Student: What is the starting design, and how does it sit? The target is an RCK C-terminal domain-containing protein from Streptomyces.

Target: MRLEVQVASGAGNLRSLQGWLRSDPQVRRSATVEVRGSSPRPGEMGTALDVLQLVTGNGWSAASFVLALVAWRQTRPQRPRVEIRRGDTVIILTDCLPEEIERATRALDADEGGEEEQAQ

Starting minibinder: NDEDEEEKEELIRKFEKLFREFEKRWRKLPIDDEIKRRFENILQLARVVFEIMLRRNPKQAEEAAEFFVSIMEKAYERFAERAREERERRRKQ

Backbone model:
């Protein structure tokens, strides 16, 4: 499973999310959490965006990761807007209502079912 | 299938026990009502996510429950830290 996460309001929030995820021993053993695009490239007009990439094998579902993201977001003073991408599927977390999370989780997991060779 | 249903029920009971125990700890935090609502939202969402995982992959649901407790413990620490910082900030005002 490969997820890409963007967070509104800049690199400080994204580094906080990276630390939040990496502090969990299960995440450290089972997943790779990296931030890309933290610096503008030479010649680019600052179009590089900070993106957190999560790559994990079996034992992890999008649902578990969504919960980790929501929990982190709830701990922020100004709950930032979070965008989650898996392949062509894009989910935006705003109010974090139960119905929103259930729908987001189903959308992300549906993409997993169509690309089993990449998620195993 | 009957064995799978009994395993699901046992996992649900374990999950609810962990959540109730965690809720008791959370109620002791000297935090305002907004932060309590955020914690309650996390608990509600964790229950929703746990039910989704039970339907899709019950063998992984037990490991997910341990992860959910770990996530909630980290949220508890962050909220406790914020409560201490807000008391200090108000003292300066």
């Amino acid at each position: 499973m490969r997820l890409e996460v963007q967070v509104a309001s800049g690199a400080g929030n994204l580094r906080s999310l990276q630390g939040w995820l990496r502090s969990d021993p299960q995440v450290r053993r089972s997943a790779t959490v990296e931030v890309r695009g933290s610096s503008p490239r030479p010649g680019e007009m600052g179009t590089a965006l900070d993106v957190l990439q999560l790559v994990t094998g079996n034992g992890w579902s999008a649902a578990s990761f969504v919960l980790a993201l929501v929990a982190w977001r709830q701990t922020r003073p100004q709950r930032p807007r979070v965008e989650i991408r898996r392949g062509d599927t894009v989910i935006i977390l705003t109010d974090c209502l139960p119905e929103e999370i259930e729908r987001a989780t189903r959308a992300l997991d549906a993409d997993e079912g169509g690309e089993e060779e990449q998620a195993q | 299938n009957d064995e799978d249903e009994e395993e699901k029920e046992e996992l649900i009971r374990k999950f609810e026990k962990l959540f109730r125990e965690f809720e008791k700890r959370w109620r002791k935090l000297p935090i305002d009502d907004e932060i309590k609502r955020r914690f309650e939202n996390i608990l509600q969402l964790a229950r929703v996510v746990f039910e989704i995982m039970l339907r899709r992959n019950p063998k992984q649901a037990e490991e997910a429950a341990e992860f959910f407790v770990s996530i909630m413990e980290k949220a508890y620490e962050r909220f406790a830290e914020r409560a201490r910082e807000e008391r200090e900030r108000r003292r300066k005002q």

Tutor: The structures and binding effects here are all computed, not measured. The binder lays its second and third helices against the target. From the second, Ile42, Leu45 and Ala46 cover a largely nonpolar patch around the target's Leu67, Val70 and Pro98. From the third, Phe67 lies among the target's Asp24, Val27, Trp60, Ser64 and Ala68, Ile71 and Lys74 meet its Trp20, and Phe79 touches its Thr75.

Student: What happens when the binder takes Glu63→Leu/Phe67→Met/Ile71→Val/Phe79→Leu?

Tutor: It is predicted to bind far worse. No reliable pose emerges, so the new contacts are unknown. Losing two aromatic rings and shortening Ile71 may remove too much nonpolar surface, but no single substitution can be blamed.

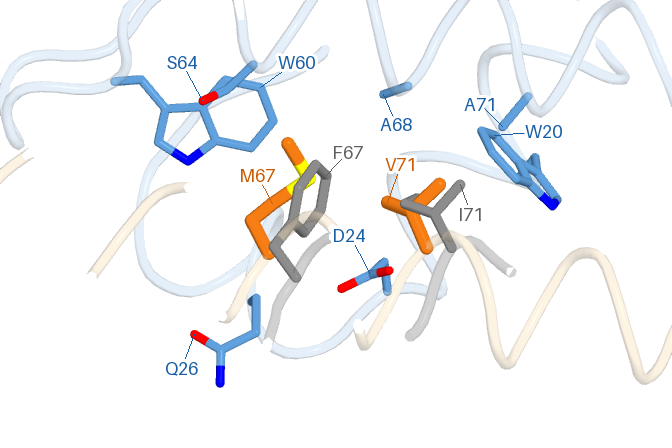
Phe67→Met and Ile71→Val near the target's Trp20, Trp60 and Ala68, with old side chains gray, new ones orange and target residues blue. In every panel, a dashed line is a polar contact in that particular model; only those that persist from model to model count as bonds in the text.

Student: And Lys74→Glu/Ala75→Leu/Phe79→Leu/Arg82→Val?

Tutor: This is predicted to diminish binding sharply, again without a dependable pose. Lys74 normally hydrogen-bonds to the target's Ser23 and Trp20 backbone. Glutamate cannot donate those bonds, which may be part of the cost.

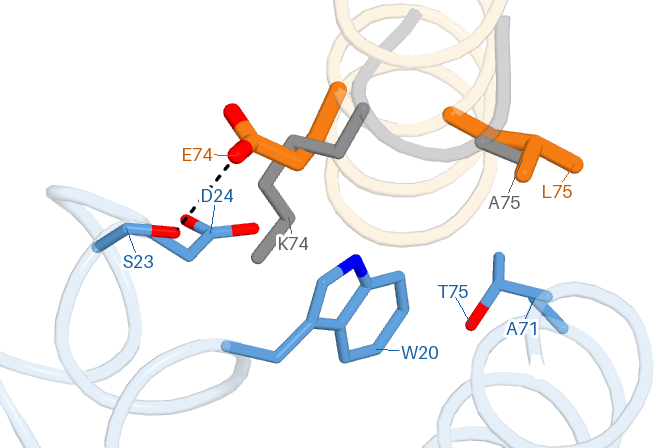
Lys74→Glu and Ala75→Leu beside the target's Trp20, Ser23 and Thr75.

Student: How does Ile52→Leu/Ser70→Arg fare?

Tutor: The pair is predicted to boost binding and becomes the running best. Ser70 only hydrogen-bonds to the target's Asp24. The longer, positive arginine forms a salt bridge with it, rests against the target's Pro25 and hydrogen-bonds to its Gln26. Leu52 keeps contact with the target's Glu102 but loses Thr105. Arginine is the likelier contributor, though it isn't tested alone.

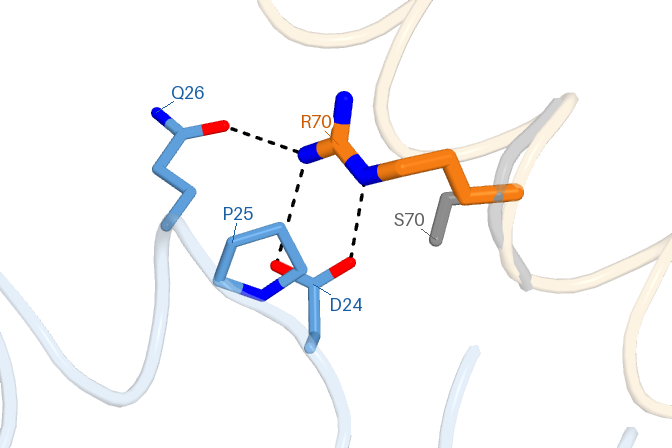
Ser70→Arg with the target's Asp24, Pro25 and Gln26.

Student: Building on that, what about Leu52→Met/Lys74→Met/Ala75→Val/Phe79→Gln?

Tutor: Predicted binding is much worse, and the placement is too uncertain to read. Methionine lacks the amino group Lys74 offers the target's Ser23, and glutamine replaces a ring beside its Thr75. Either could matter.

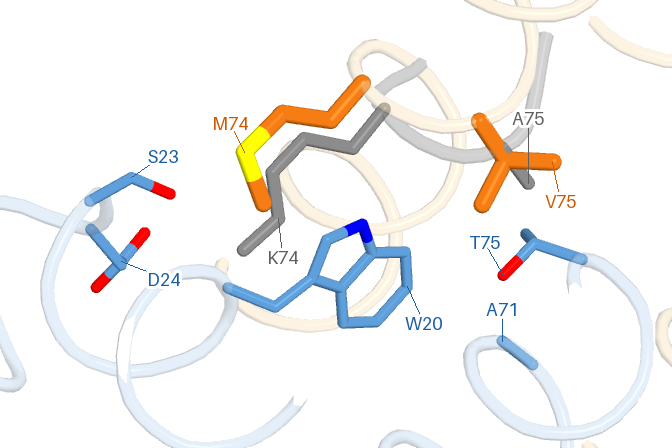
Lys74→Met and Ala75→Val near the target's Trp20, Ser23 and Thr75.

Student: What does Arg56→Lys/Gln60→Lys do?

Tutor: It leaves predicted binding about the same, so the running best stands. Lys56 preserves the salt bridge to the target's Asp109, while Lys60 trades a hydrogen bond to the target's Gly59 backbone for one to Asn58. These look like even exchanges.

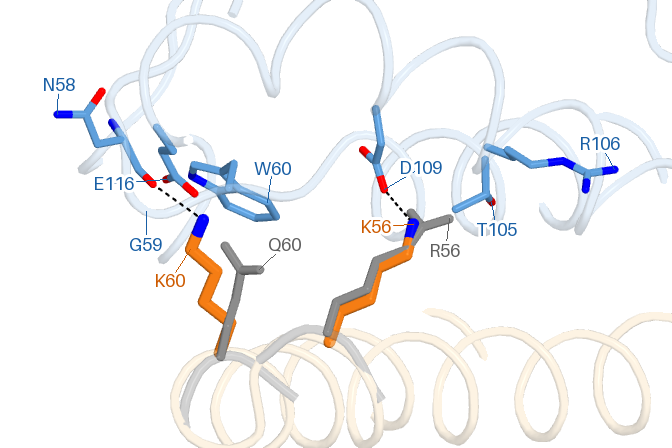
Arg56→Lys and Gln60→Lys with the target's Asn58, Gly59 and Asp109.

Student: And Phe22→Leu/Leu45→Ala/Val48→Ile/Arg78→Val?

Tutor: This variant is predicted to bind better and takes over as the running best. Ala45 still touches the target's Pro98 and Ile101 but releases Val70 and Cys96, while the larger Ile48 reaches its Glu102. Val78 stays against the target's Thr75 and removes a positive charge near its Arg76. Position 22, in the first helix, has no lasting target contact.

Elsewhere, binder Phe39 now meets the target's Ala71 and Gln74, and Ile42 meets its Val70, though binder Arg38 loses hydrogen bonds. A smaller residue at 45 may let the helix settle differently, and charge repulsion may ease, but the credit belongs to the set.

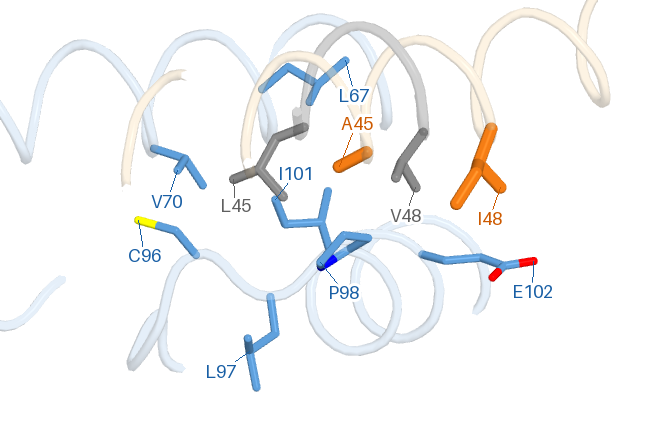
Leu45→Ala and Val48→Ile near the target's Val70, Pro98, Ile101 and Glu102.

Student: From there, how about Leu52→Tyr/Asn57→Ser/Glu63→Asp/Arg82→Glu?

Tutor: These are predicted to diminish binding. Tyr52 gains contact with the target's Thr105 and Arg106 and a hydrogen bond to Asp109, while positions 57 and 63 have little contact before or after. However, Glu82 loses arginine's hydrogen bond to the target's Thr75 backbone, and binder Phe39 and Ile42 lose their recent contacts. Those losses may outweigh the gains.

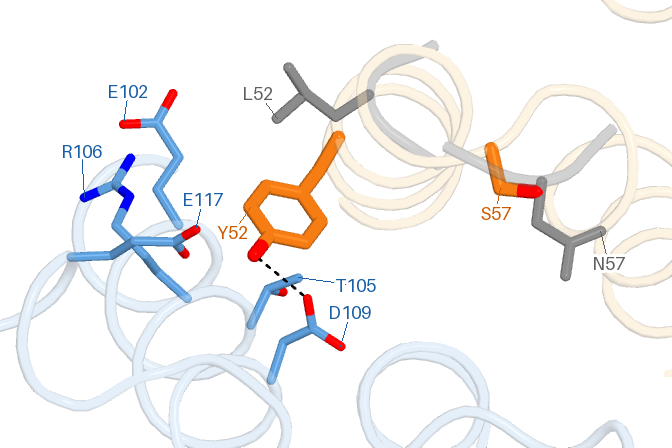
Leu52→Tyr and Asn57→Ser, shown with the target's Thr105, Arg106 and Asp109.

Student: What of Met53→Leu/Ile71→Thr?

Tutor: Predicted binding is essentially unchanged, and neither is kept. The smaller, more polar Thr71 holds the target's Ala68 but lets go of Trp20, while Leu53 sits more firmly against its Ser61. The effects could be minor, or could cancel.

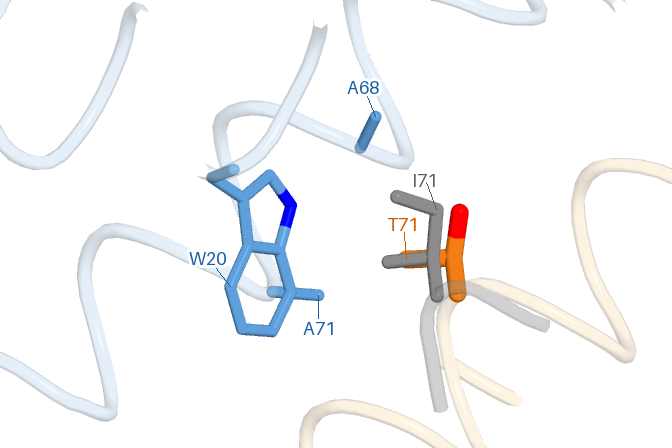
Ile71→Thr beside the target's Trp20 and Ala68.

Student: And Ala64→Gln/Ile71→Leu/Lys74→Arg/Phe79→Ile?

Tutor: That combination is predicted to bind worse. Gln64 adds a hydrogen bond to the target's Ser64, and Leu71 reaches its Leu67. Arg74 hydrogen-bonds to the target's Trp20 backbone instead of Ser23. Ile79 loses the target's Gln74, as does binder Phe39. The gains and losses don't point to a clear cause.

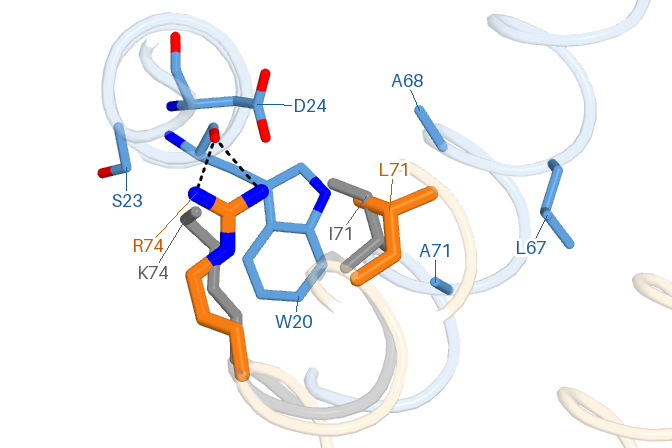
Ile71→Leu and Lys74→Arg with the target's Trp20, Ser23 and Leu67.

Student: What comes of Phe50→Ile/Arg70→His/Phe79→Trp/Arg82→Met?

Tutor: They are predicted to diminish binding greatly. Histidine, shorter and mostly uncharged, gives up Arg70's salt bridge to the target's Asp24 and hydrogen bond to Gln26. Ile50 loses the target's Leu67, and Met82 cannot donate a hydrogen bond to its Thr75 backbone. Trp79 keeps phenylalanine's partners, so the other losses are the more visible explanation.

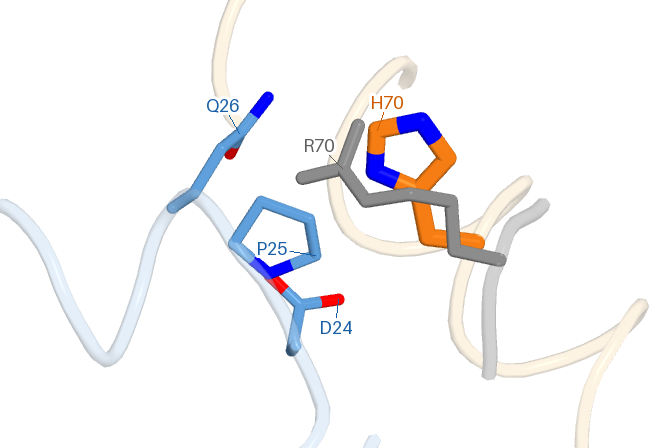
Arg70→His near the target's Asp24, Pro25 and Gln26.

Student: How does Ile42→Leu/Asn57→Asp/Ala75→Arg/Phe79→Leu do?

Tutor: It is predicted to bind far worse, with no trustworthy arrangement to inspect. In the running best, Ile42 touches the target's Val70 and Ala75 lies against its Trp20. Arginine might crowd that spot, but Phe79 changes too.

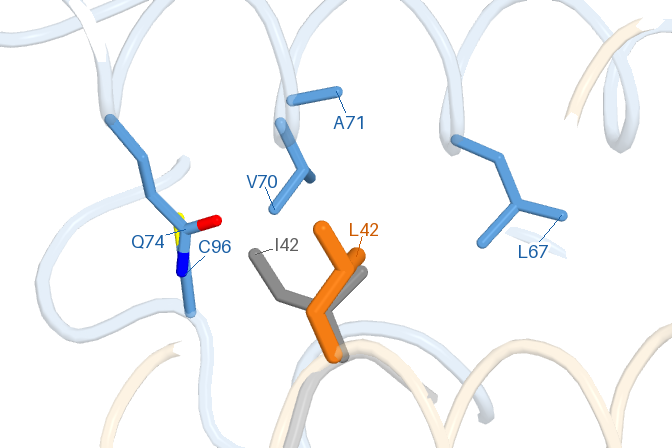
Ile42→Leu near the target's Leu67, Val70 and Ala71.

Student: And Arg56→Lys/Val69→Thr?

Tutor: The pair is predicted to diminish binding. Arg56 has no stable partner in the running best, and lysine gains a salt bridge to the target's Glu112. Position 69 stays off the interface. These local contacts don't explain the decline, though binder Phe39 and Ile42 again lose contacts. Lys56 appeared earlier in a neutral variant, so threonine may be disturbing the binder's own helix.

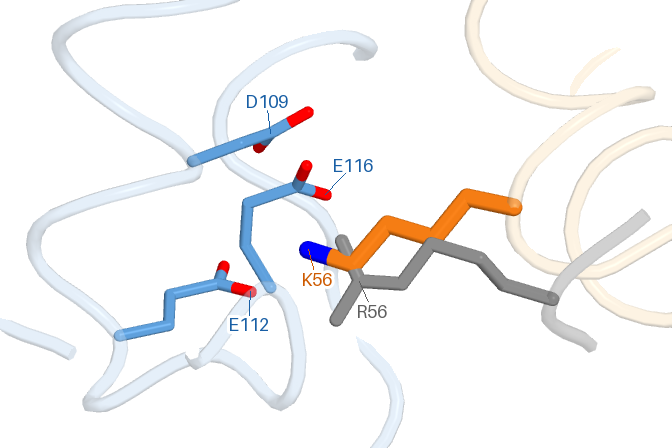
Arg56→Lys with the target's Asp109, Glu112 and Glu116.

Student: What about Ala46→Val/Phe79→Tyr?

Tutor: That variant is predicted to bind much worse. Val46 still touches the target's Leu67, but binder Phe50 no longer does. Tyr79 hydrogen-bonds to the target's Gln74 backbone in place of phenylalanine's snug contact with Gln74 and Thr75. Both sites may have little room for extra atoms.

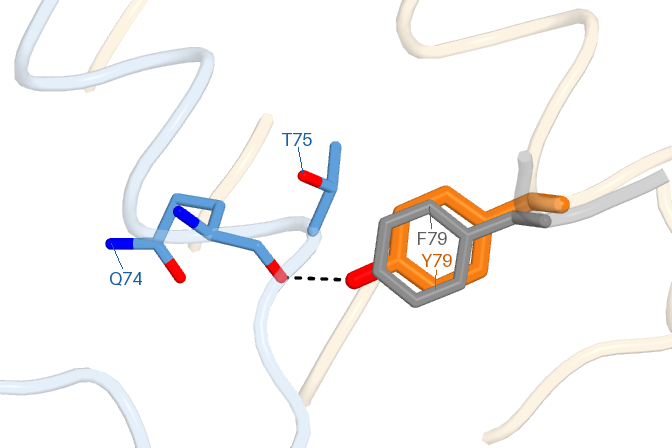
Phe79→Tyr beside the target's Gln74 and Thr75.

Student: And Arg38→Ile/Asn41→Gly?

Tutor: Together they are predicted to diminish binding. Ile38 removes a like charge near the target's Arg79, but swaps contacts with that residue and Cys96 for one with Gln74. Asn41 only grazes the target's Cys96, Leu97 and Pro98, and glycine grazes just Pro98. Glycine also tends to destabilize helices, which may offset any relief from repulsion.

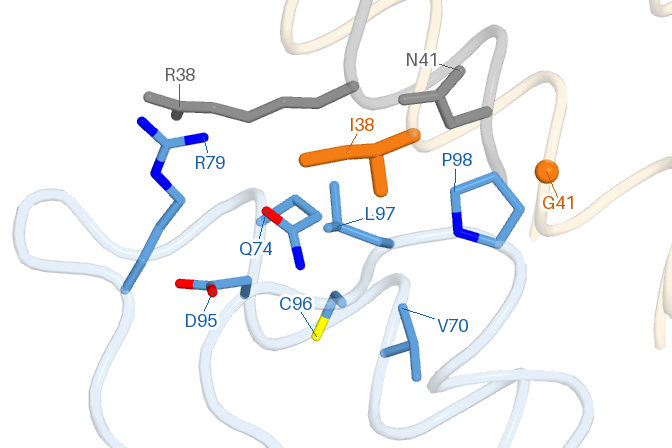
Arg38→Ile and Asn41→Gly near the target's Gln74, Arg79, Cys96 and Pro98.

Student: What is the effect of Glu63→Gln/Phe67→Ala?

Tutor: It is predicted to diminish binding severely. Position 63 merely brushes the target either way. Phe67 fills a pocket formed by the target's Asp24, Val27, Trp60, Ser64, Phe65 and Ala68, whereas alanine reaches only Trp60. Emptying that pocket is the probable cause.

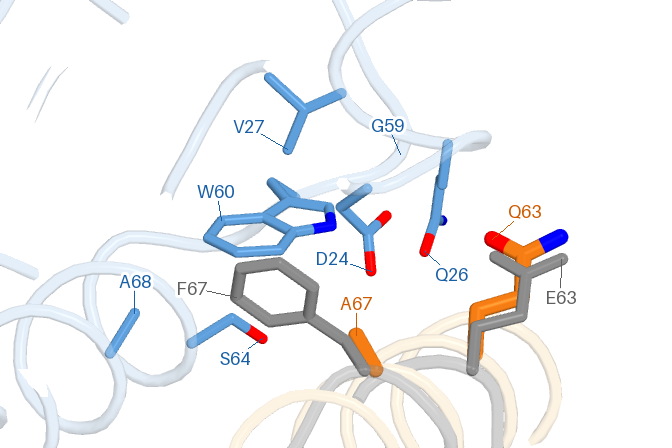
Phe67→Ala and Glu63→Gln with the target's Gln26, Val27, Trp60 and Ser64.

Student: And Phe67→Asn/Ala75→Leu?

Tutor: This is predicted to bind worse. Asn67 touches the target's Trp60 and hydrogen-bonds to its Ser64 and Gly59 backbone, but leaves much of the pocket unfilled. Leu75 keeps the target's Trp20 and adds Ala71. The new polar bonds apparently cannot replace the ring.

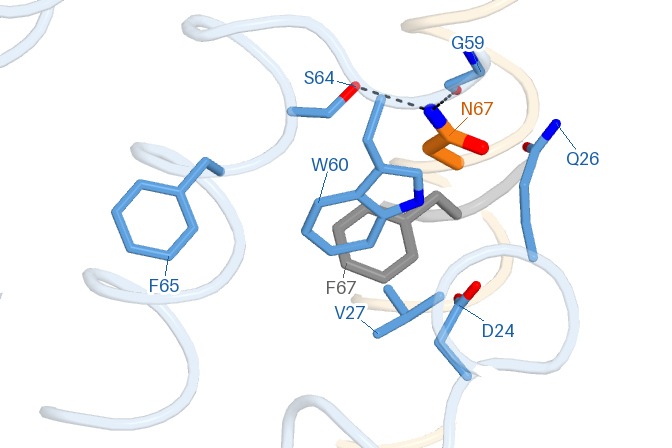
Phe67→Asn among the target's Val27, Gly59, Trp60 and Ser64.

Student: Which design comes out best overall?

Tutor: The one combining Ile52→Leu/Ser70→Arg with Phe22→Leu/Leu45→Ala/Val48→Ile/Arg78→Val. It is predicted to bind far better than the start, with a confidently modelled interface.

Final design: NDEDEEEKEELIRKFEKLFRELEKRWRKLPIDDEIKRRFENILQAARIVFELMLRRNPKQAEEAAEFFVRIMEKAYEVFAERAREERERRRKQ

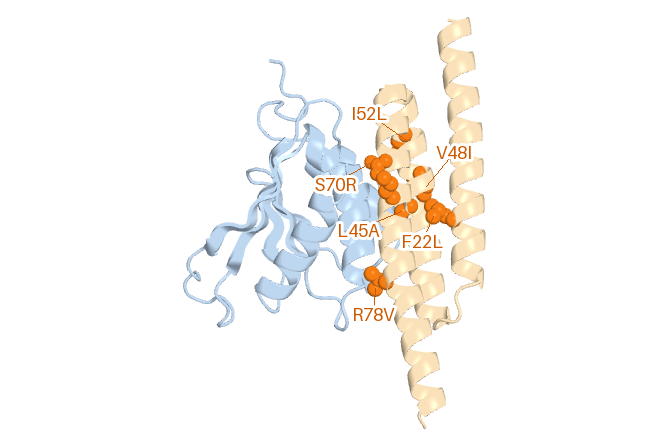
The final complex, with the target pale blue, the binder pale orange and side chains that differ from the start as orange spheres.

Student: So what does this target want from a binder?

Tutor: On the third helix, the predictions favor a phenylalanine at 67 filling the target's Trp60 pocket, arginine at 70 facing its Asp24 and Gln26, and lysine at 74 and alanine at 75 beside its Trp20. Around the target's Thr75, they favor valine at 78, phenylalanine at 79 and arginine at 82. On the second helix, they favor nonpolar Phe39, Ile42, Ile48 and Phe50, with small alanines at 45 and 46.

Binder positions 53, 60 and 71 tolerate some change. The predictions argue against shrinking Phe67, shortening Arg70 or putting glycine in the contact helix. Every variant replacing Lys74, Ala75 or Phe79 is also predicted to bind worse, though always with other substitutions present. Extra hydrogen bonds or salt bridges seem a poor trade when they come at the expense of close nonpolar fit.